Student: The target is a phasin domain-containing protein from Pseudomonadota: MTDFAPVQEKLTAIMTAHTDYAKGSFEANKQYFAKLATLKTPDEAIQLTTDHMKSARETFVAEAKKIGELYKTFLHGSLTF

The starting binder is a nanobody: QVQLVESGGGVVQPGRSLRLSCAASGSLSNFFLIGWYRQAPGKQRELVASINQLGGGENYADSVKGRFTISRDNSKNTMYLQMNSLKPEDTAVYYCYAFEISFGGGFPPEVYMYWGQGTQVTVSS

The predicted pose of the binder on its target:
Amino acid sequence: MTDFAPVQEKLTAIMTAHTDYAKGSFEANKQYFAKLATLKTPDEAIQLTTDHMKSARETFVAEAKKIGELYKTFLHGSLTF
Amino acid sequence: QVQLVESGGGVVQPGRSLRLSCAASGSLSNFFLIGWYRQAPGKQRELVASINQLGGGENYADSVKGRFTISRDNSKNTMYLQMNSLKPEDTAVYYCYAFEISFGGGFPPEVYMYWGQGTQVTVSS
Repeated sequence: MTDFAPVQEKLTAIMTAHTDYAKGSFEANKQYFAKLATLKTPDEAIQLTTDHMKSARETFVAEAKKIGELYKTFLHGSLTF
Repeated sequence: QVQLVESGGGVVQPGRSLRLSCAASGSLSNFFLIGWYRQAPGKQRELVASINQLGGGENYADSVKGRFTISRDNSKNTMYLQMNSLKPEDTAVYYCYAFEISFGGGFPPEVYMYWGQGTQVTVSS
């Protein structure tokens, strides 16, 4: 009897990674706008925006790499006997 | 693009008042931060007052708190700086500014900063 549990676990991990990234990005954006509403100067706003975008890029790259490894693991397991 | 034009500067005696105006060629409601900077001879440009239009309200430099009031009139696309109890140390060129962060379809967002040409305020006996 072929066991599908490893395939389901891999697909669930891929879905969870997408969902976790979306939730994290939404929360980070909320905090960014909340902080913008407290600023007094353009210099503060430029710095906050630069930091937010740098963090968002780093998070995107890290999640893309993580998700890519999950897809490689899924594909490799599907192609090997 | 917006153009900002200051007016209302001049020479006044200590203790007197002036009201600066900054007329915008477009809606001031489109900007995240608006306000006033000043620059005295030999000094760096410093913030005087600002309005955070996202939700933060009015802010003032400690040196002008209780004496200066920033305001705006949306119907005229004009902001004002009411300067009361003027002191010689308030002598400077006053600049209005408008600042926006555009998120229109782009990473990274674009930053727009607009300045007026400045108006001189001189407080002397």

Where do they meet?

Tutor: On a largely hydrophobic site: two helical stretches of the target and the loop between them, Leu39 to Thr41. The binder's CDR1 and CDR2 cover that loop and its flanks, while CDR3 reaches along the helices. Numbering is sequential along each chain, and I mark target residues as such. All structures and outcomes here are model predictions, untested by experiment.

Student: Would G56P with Y97F hurt the binder's grip?

Tutor: No, predicted binding holds steady. Phe97 rests on target Pro42 as tyrosine does, suggesting the hydroxyl is dispensable, and Pro56 only grazes target Ala37. The starting design remains the running best.

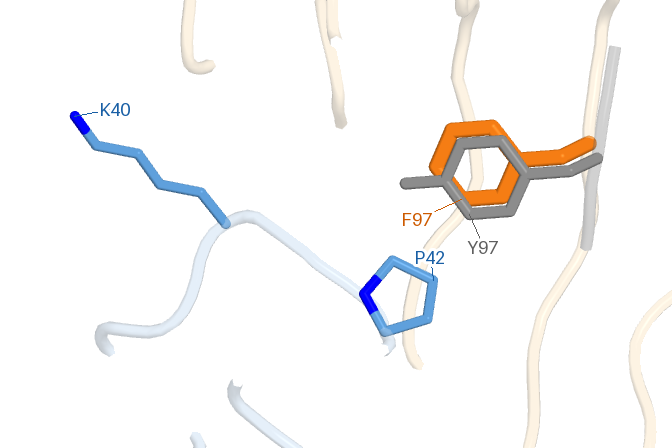
Y97F near target Lys40 and Pro42, with the old side chain gray, the new one orange and target residues blue. Throughout, dashed lines are the polar contacts of just the one model drawn; the description keeps to bonds found in a majority of the models.

Student: True or false: F32L, L54F, Y97A and F107N would boost affinity.

Tutor: False; predicted affinity falls sharply. The original residues make hydrophobic contacts with target Leu36, Ala37, Pro42, Ala45 and Met53. The variant cannot be placed reliably, so blame is unclear.

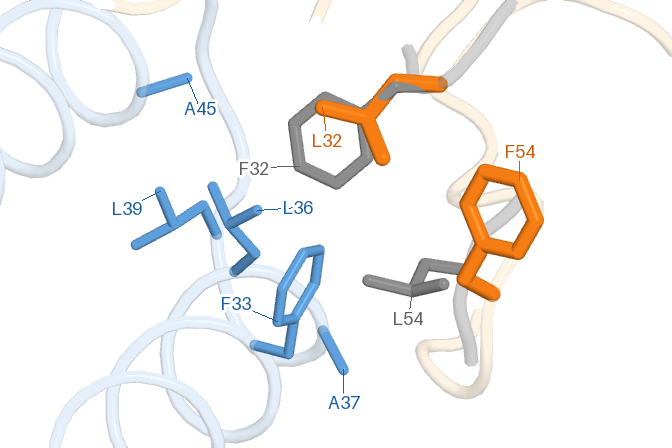
F32L and L54F, overlaid on the earlier pose, near target Leu36, Ala37 and Ala45.

Student: Do L33V and G56P strengthen, weaken or preserve binding?

Tutor: They weaken it greatly, by this estimate, leaving no dependable pose. Leu33 lies against target Lys40, Thr41 and Pro42. Since Pro56 is tolerated in the first design, I suspect the shorter valine fills that spot poorly.

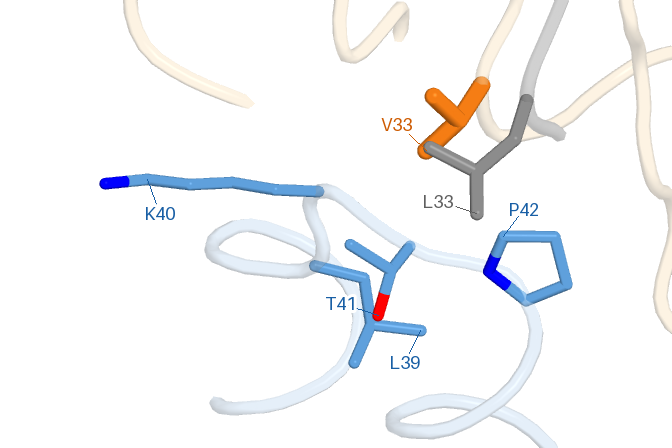
L33V beside target Leu39 to Pro42.

Student: Do L33E and N59Q make the association less stable?

Tutor: Yes, much less, in the prediction, and the pose is uncertain. Glutamate puts charge where leucine packs, which may be costly, though Asn59's contact with target Lys40 is also at stake.

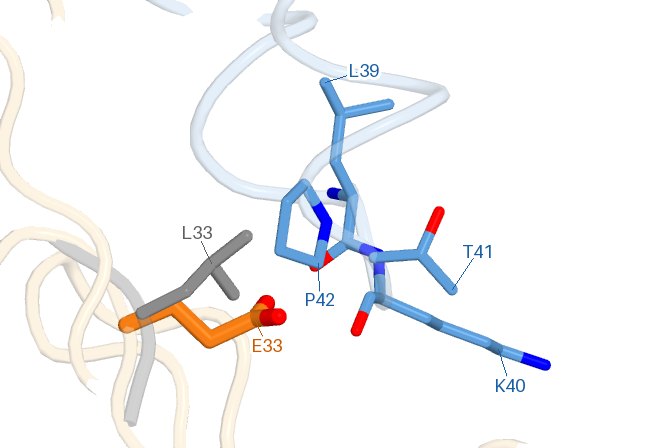
L33E, overlaid on the earlier pose, beside target Leu39 to Pro42.

Student: Briefly: L33F plus V111F, and binding?

Tutor: A predicted improvement, and the new running best. Phe33 keeps leucine's contacts and adds target Leu39, while Phe111 extends from target Ile46 to Thr49. Phe103 loses touch with target Phe33. The larger rings plausibly cover more nonpolar surface, but neither earns the credit alone.

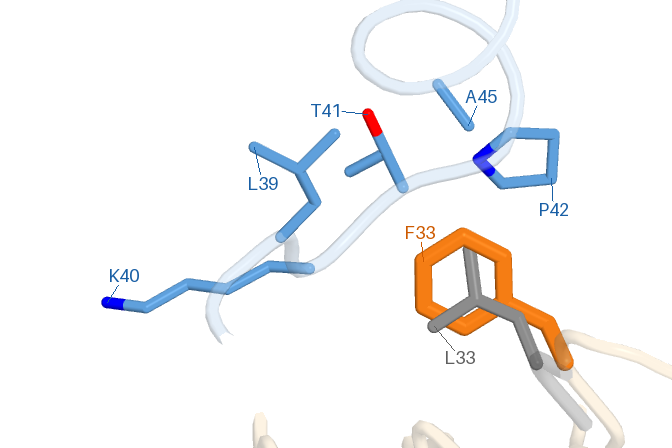
L33F beside target Leu39 to Pro42 and Ala45.

Student: What is the expected outcome of N52M with F111Y?

Tutor: Likely impaired relative to the running best. Asn52 hydrogen-bonds to the backbone of target Leu36, Ala37 and Leu39, whereas methionine only packs. Tyr111 gains a hydrogen bond to target Thr50, apparently too little compensation.

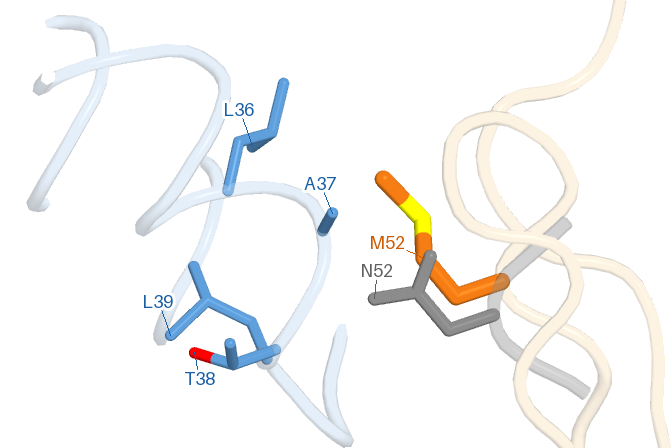
N52M beside target Leu36 to Leu39.

Student: Would F32L, G55A and F107G hurt the grip?

Tutor: No, they should improve it, and all three carry forward. Ala55 firms up a glancing contact with target Ala37. Yet Leu32 keeps only target Leu36, losing Ala45, and Gly107 gives up target Met53, so contacts don't readily explain the gain.

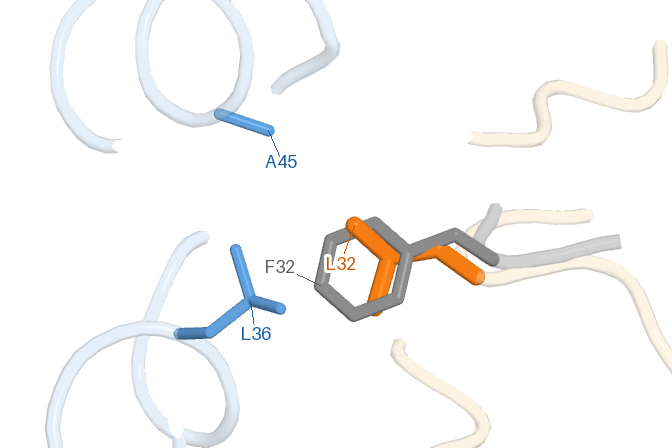
F32L near target Leu36 and Ala45.

Student: True or false: F33E with N59Q would boost affinity.

Tutor: False; computed affinity drops steeply. Glu33 hydrogen-bonds to the backbone of target Thr41 but loses target Leu39 and Lys40. Gln59 still meets target Lys40, making glutamate the stronger suspect, although these two substitutions are never separated.

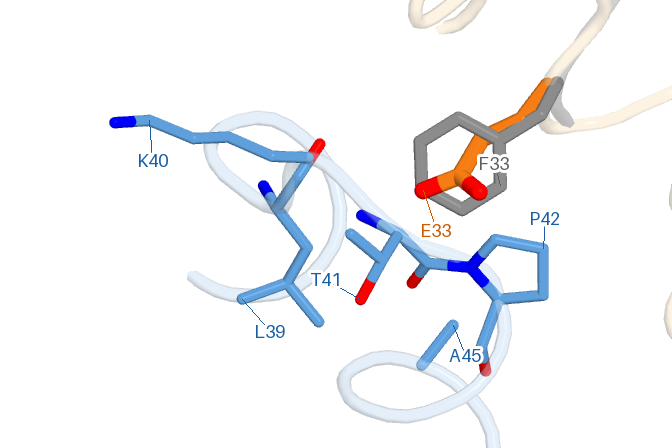
F33E beside target Leu39 to Pro42 and Ala45.

Student: What is your estimate for F33L, I101K, F111L and M113F?

Tutor: Much weaker predicted binding, with no trustworthy pose. Positions 33 and 111 lose their rings, and a bulkier residue replaces Met113 at target Pro42. Lys101 brings charge where isoleucine touches target Leu36, a plausible but unproven culprit.

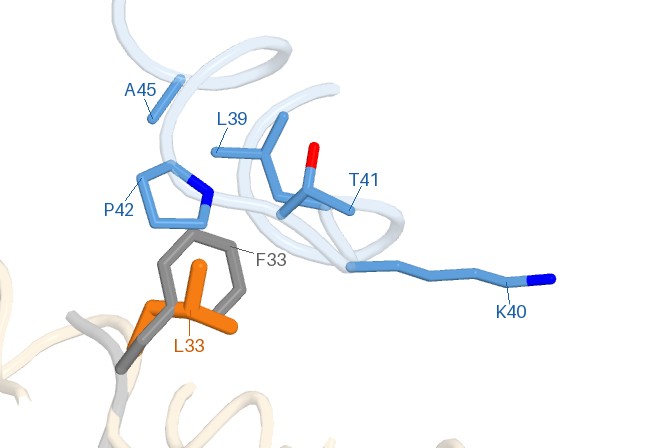
F33L beside target Leu39 to Pro42 and Ala45.

Student: Do N52W, P109V, F111M and M113V destabilize the association?

Tutor: Yes, severely, as modelled. Trp52 keeps only the backbone bond to target Leu39. Val109 loses target Thr49 and Val113 loses target Pro42, while Met111 adds target Thr50. Neighboring contacts shift too, suggesting a disturbed fit.

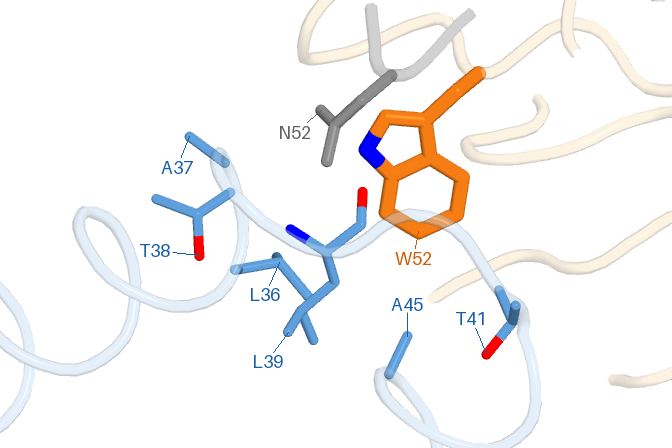
N52W near target Leu36 to Leu39 and Ala45.

Student: Briefly: E58L, E100K, G107F and P108S?

Tutor: Predicted binding improves, making this the running best. Phenylalanine returns to 107, now against target Ala56, Arg57 and Phe60, and Phe103 picks up target Met53. That added coverage may explain it. The other three substitutions make no lasting contact, but could affect charge or loop shape.

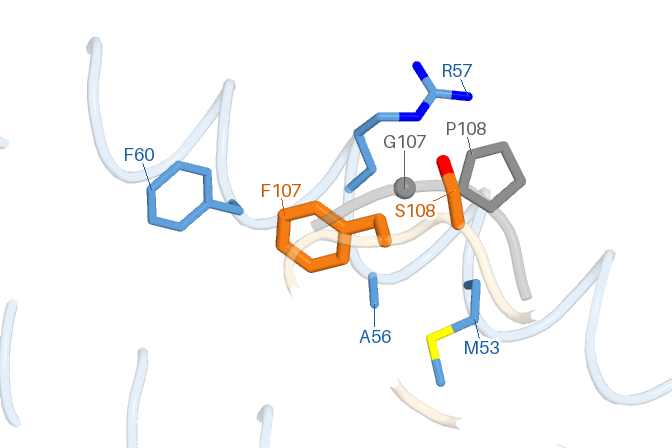
G107F and P108S near target Met53, Ala56, Arg57 and Phe60, with the old binder overlaid on the new pose.

Student: How should F99E, I101G and F103L compare with the running best?

Tutor: Binding is likely far poorer. Glu99 keeps target Pro42 but loses Ala45 and Ile46, Gly101 abandons target Leu36 and Thr49, and Leu103 loses target Tyr32. Together they appear to hollow out the hydrophobic center.

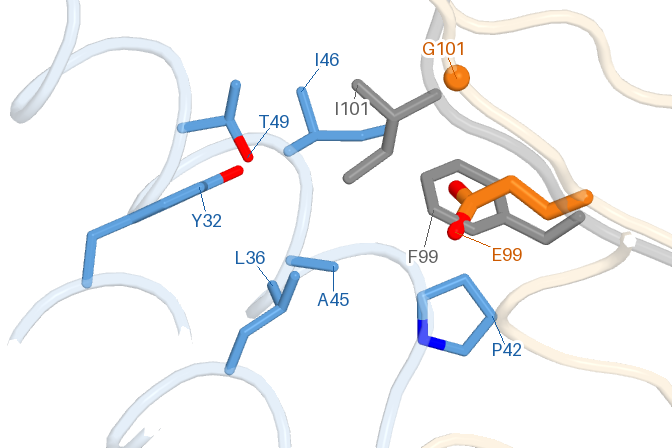
F99E and I101G near target Leu36, Pro42, Ala45, Ile46 and Thr49.

Student: Would N30D, Q53N and S102D hurt the grip?

Tutor: No, it should hold steady. None of these positions consistently touches the target, before or after, which may be why added charge is tolerated. The running best stays.

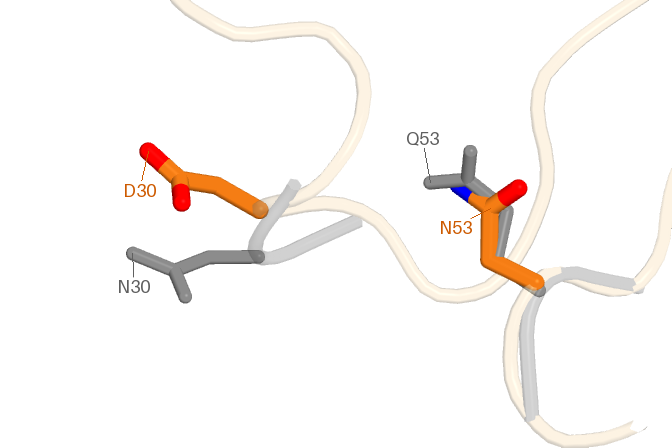
N30D and Q53N, with no target residue close enough to draw.

Student: True or false: L32W with F99M would boost affinity.

Tutor: False; predicted affinity declines. Trp32 adds target Phe33, but Met99 loses target Ala45 and Ile46, and Ile101 slips off target Leu36. Like glutamate, methionine at 99 keeps only target Pro42, suggesting the ring's shape matters.

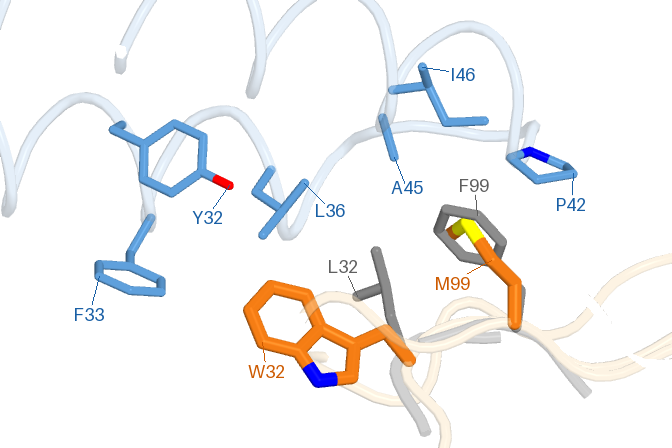
F99M and L32W near target Phe33, Leu36, Pro42, Ala45 and Ile46.

Student: Do N30D, G57S and P109A strengthen, weaken or preserve binding?

Tutor: They preserve it, by this estimate, so the running best stands. Asp30 makes no contact and Ser57 brushes target Ala37. Ala109 gives up most of proline's packing on target Thr49 and Met53, which therefore seems nonessential.

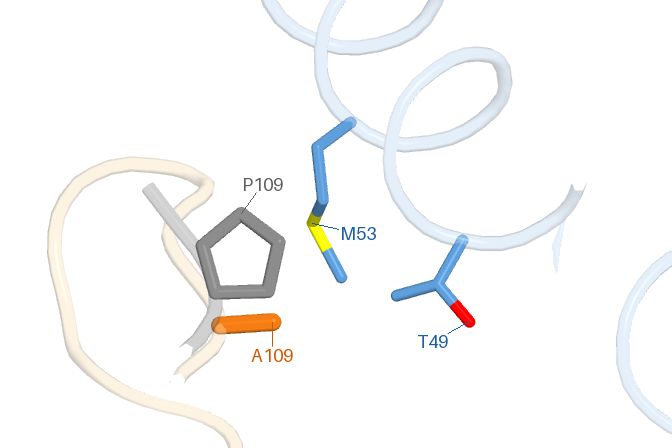
P109A near target Thr49 and Met53.

Student: Do F33W and A55I make the association less stable?

Tutor: Yes, in the model. Trp33 adds target Ala45 and Ile55 presses on target Ala37, but Asn52 loses its bond to target Leu36 and its packing on Ala37. Ile101 also leaves target Leu36. The extra bulk may crowd out these neighbors.

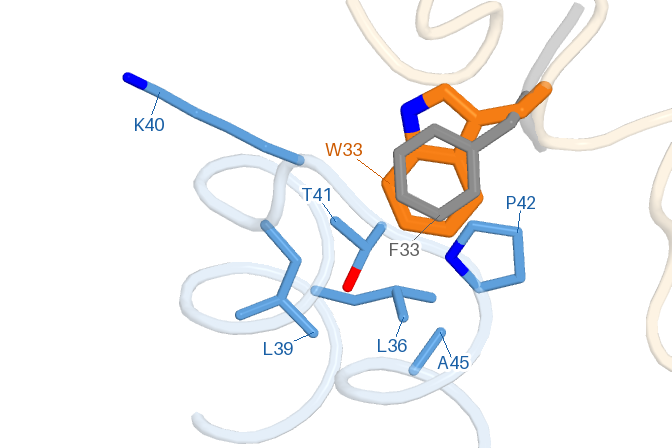
F33W near target Leu36, Leu39 to Pro42 and Ala45.

Student: Briefly: F33L, Q53N, A55S and P109A?

Tutor: Little predicted effect. Leu33 loses target Leu39, Ala109 packs more loosely, and Asn53 stays clear. New hydrogen bonds, from Ser55 to the backbone of target Ala37 and from Phe107's backbone to target Arg57, may offset the losses. The running best is unchanged.

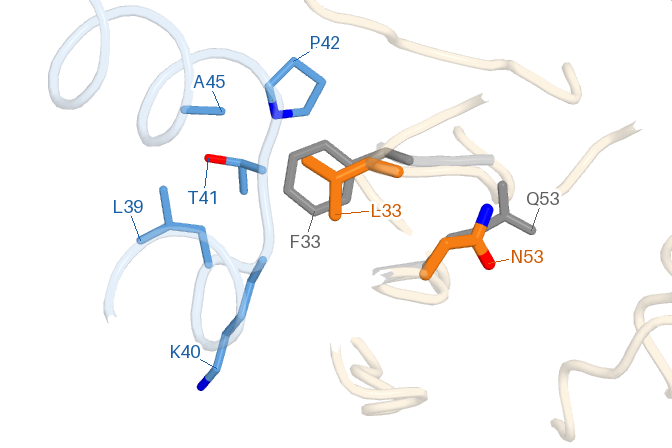
F33L and Q53N, with target Leu39 to Pro42 and Ala45.

Student: Which design is best overall?

Tutor: The one carrying F32L, L33F, G55A, E58L, E100K, P108S and V111F, with Phe107 restored. It is predicted to bind far better than the start, with moderate confidence in its interface.

Its sequence is: QVQLVESGGGVVQPGRSLRLSCAASGSLSNFLFIGWYRQAPGKQRELVASINQLAGGLNYADSVKGRFTISRDNSKNTMYLQMNSLKPEDTAVYYCYAFKISFGGGFSPEFYMYWGQGTQVTVSS

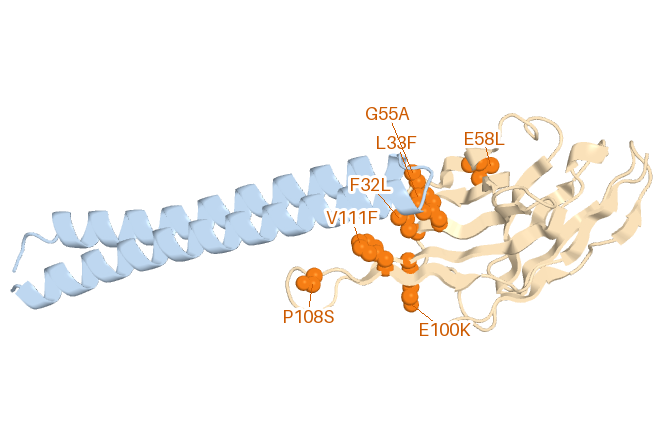
The final complex, with the target pale blue, the binder pale orange and side chains that differ from the start as orange spheres.

Student: What does this target want from a binder?

Tutor: The predictions favor broad hydrophobic coverage with one polar anchor, Asn52, bonded to the backbone of target Leu36, Ala37 and Leu39. Position 33 suits phenylalanine or leucine against the target's loop. In CDR3, they favor Phe99 over target Pro42, Ala45 and Ile46, Ile101 on target Leu36 and Thr49, and phenylalanines at 103, 107 and 111 along the helices.

They disfavor charge at 33, 99 or 101, valine at 33, replacing Asn52, and added bulk at 33 and 55 together. Those lessons come from combined substitutions, so individual blame remains an inference.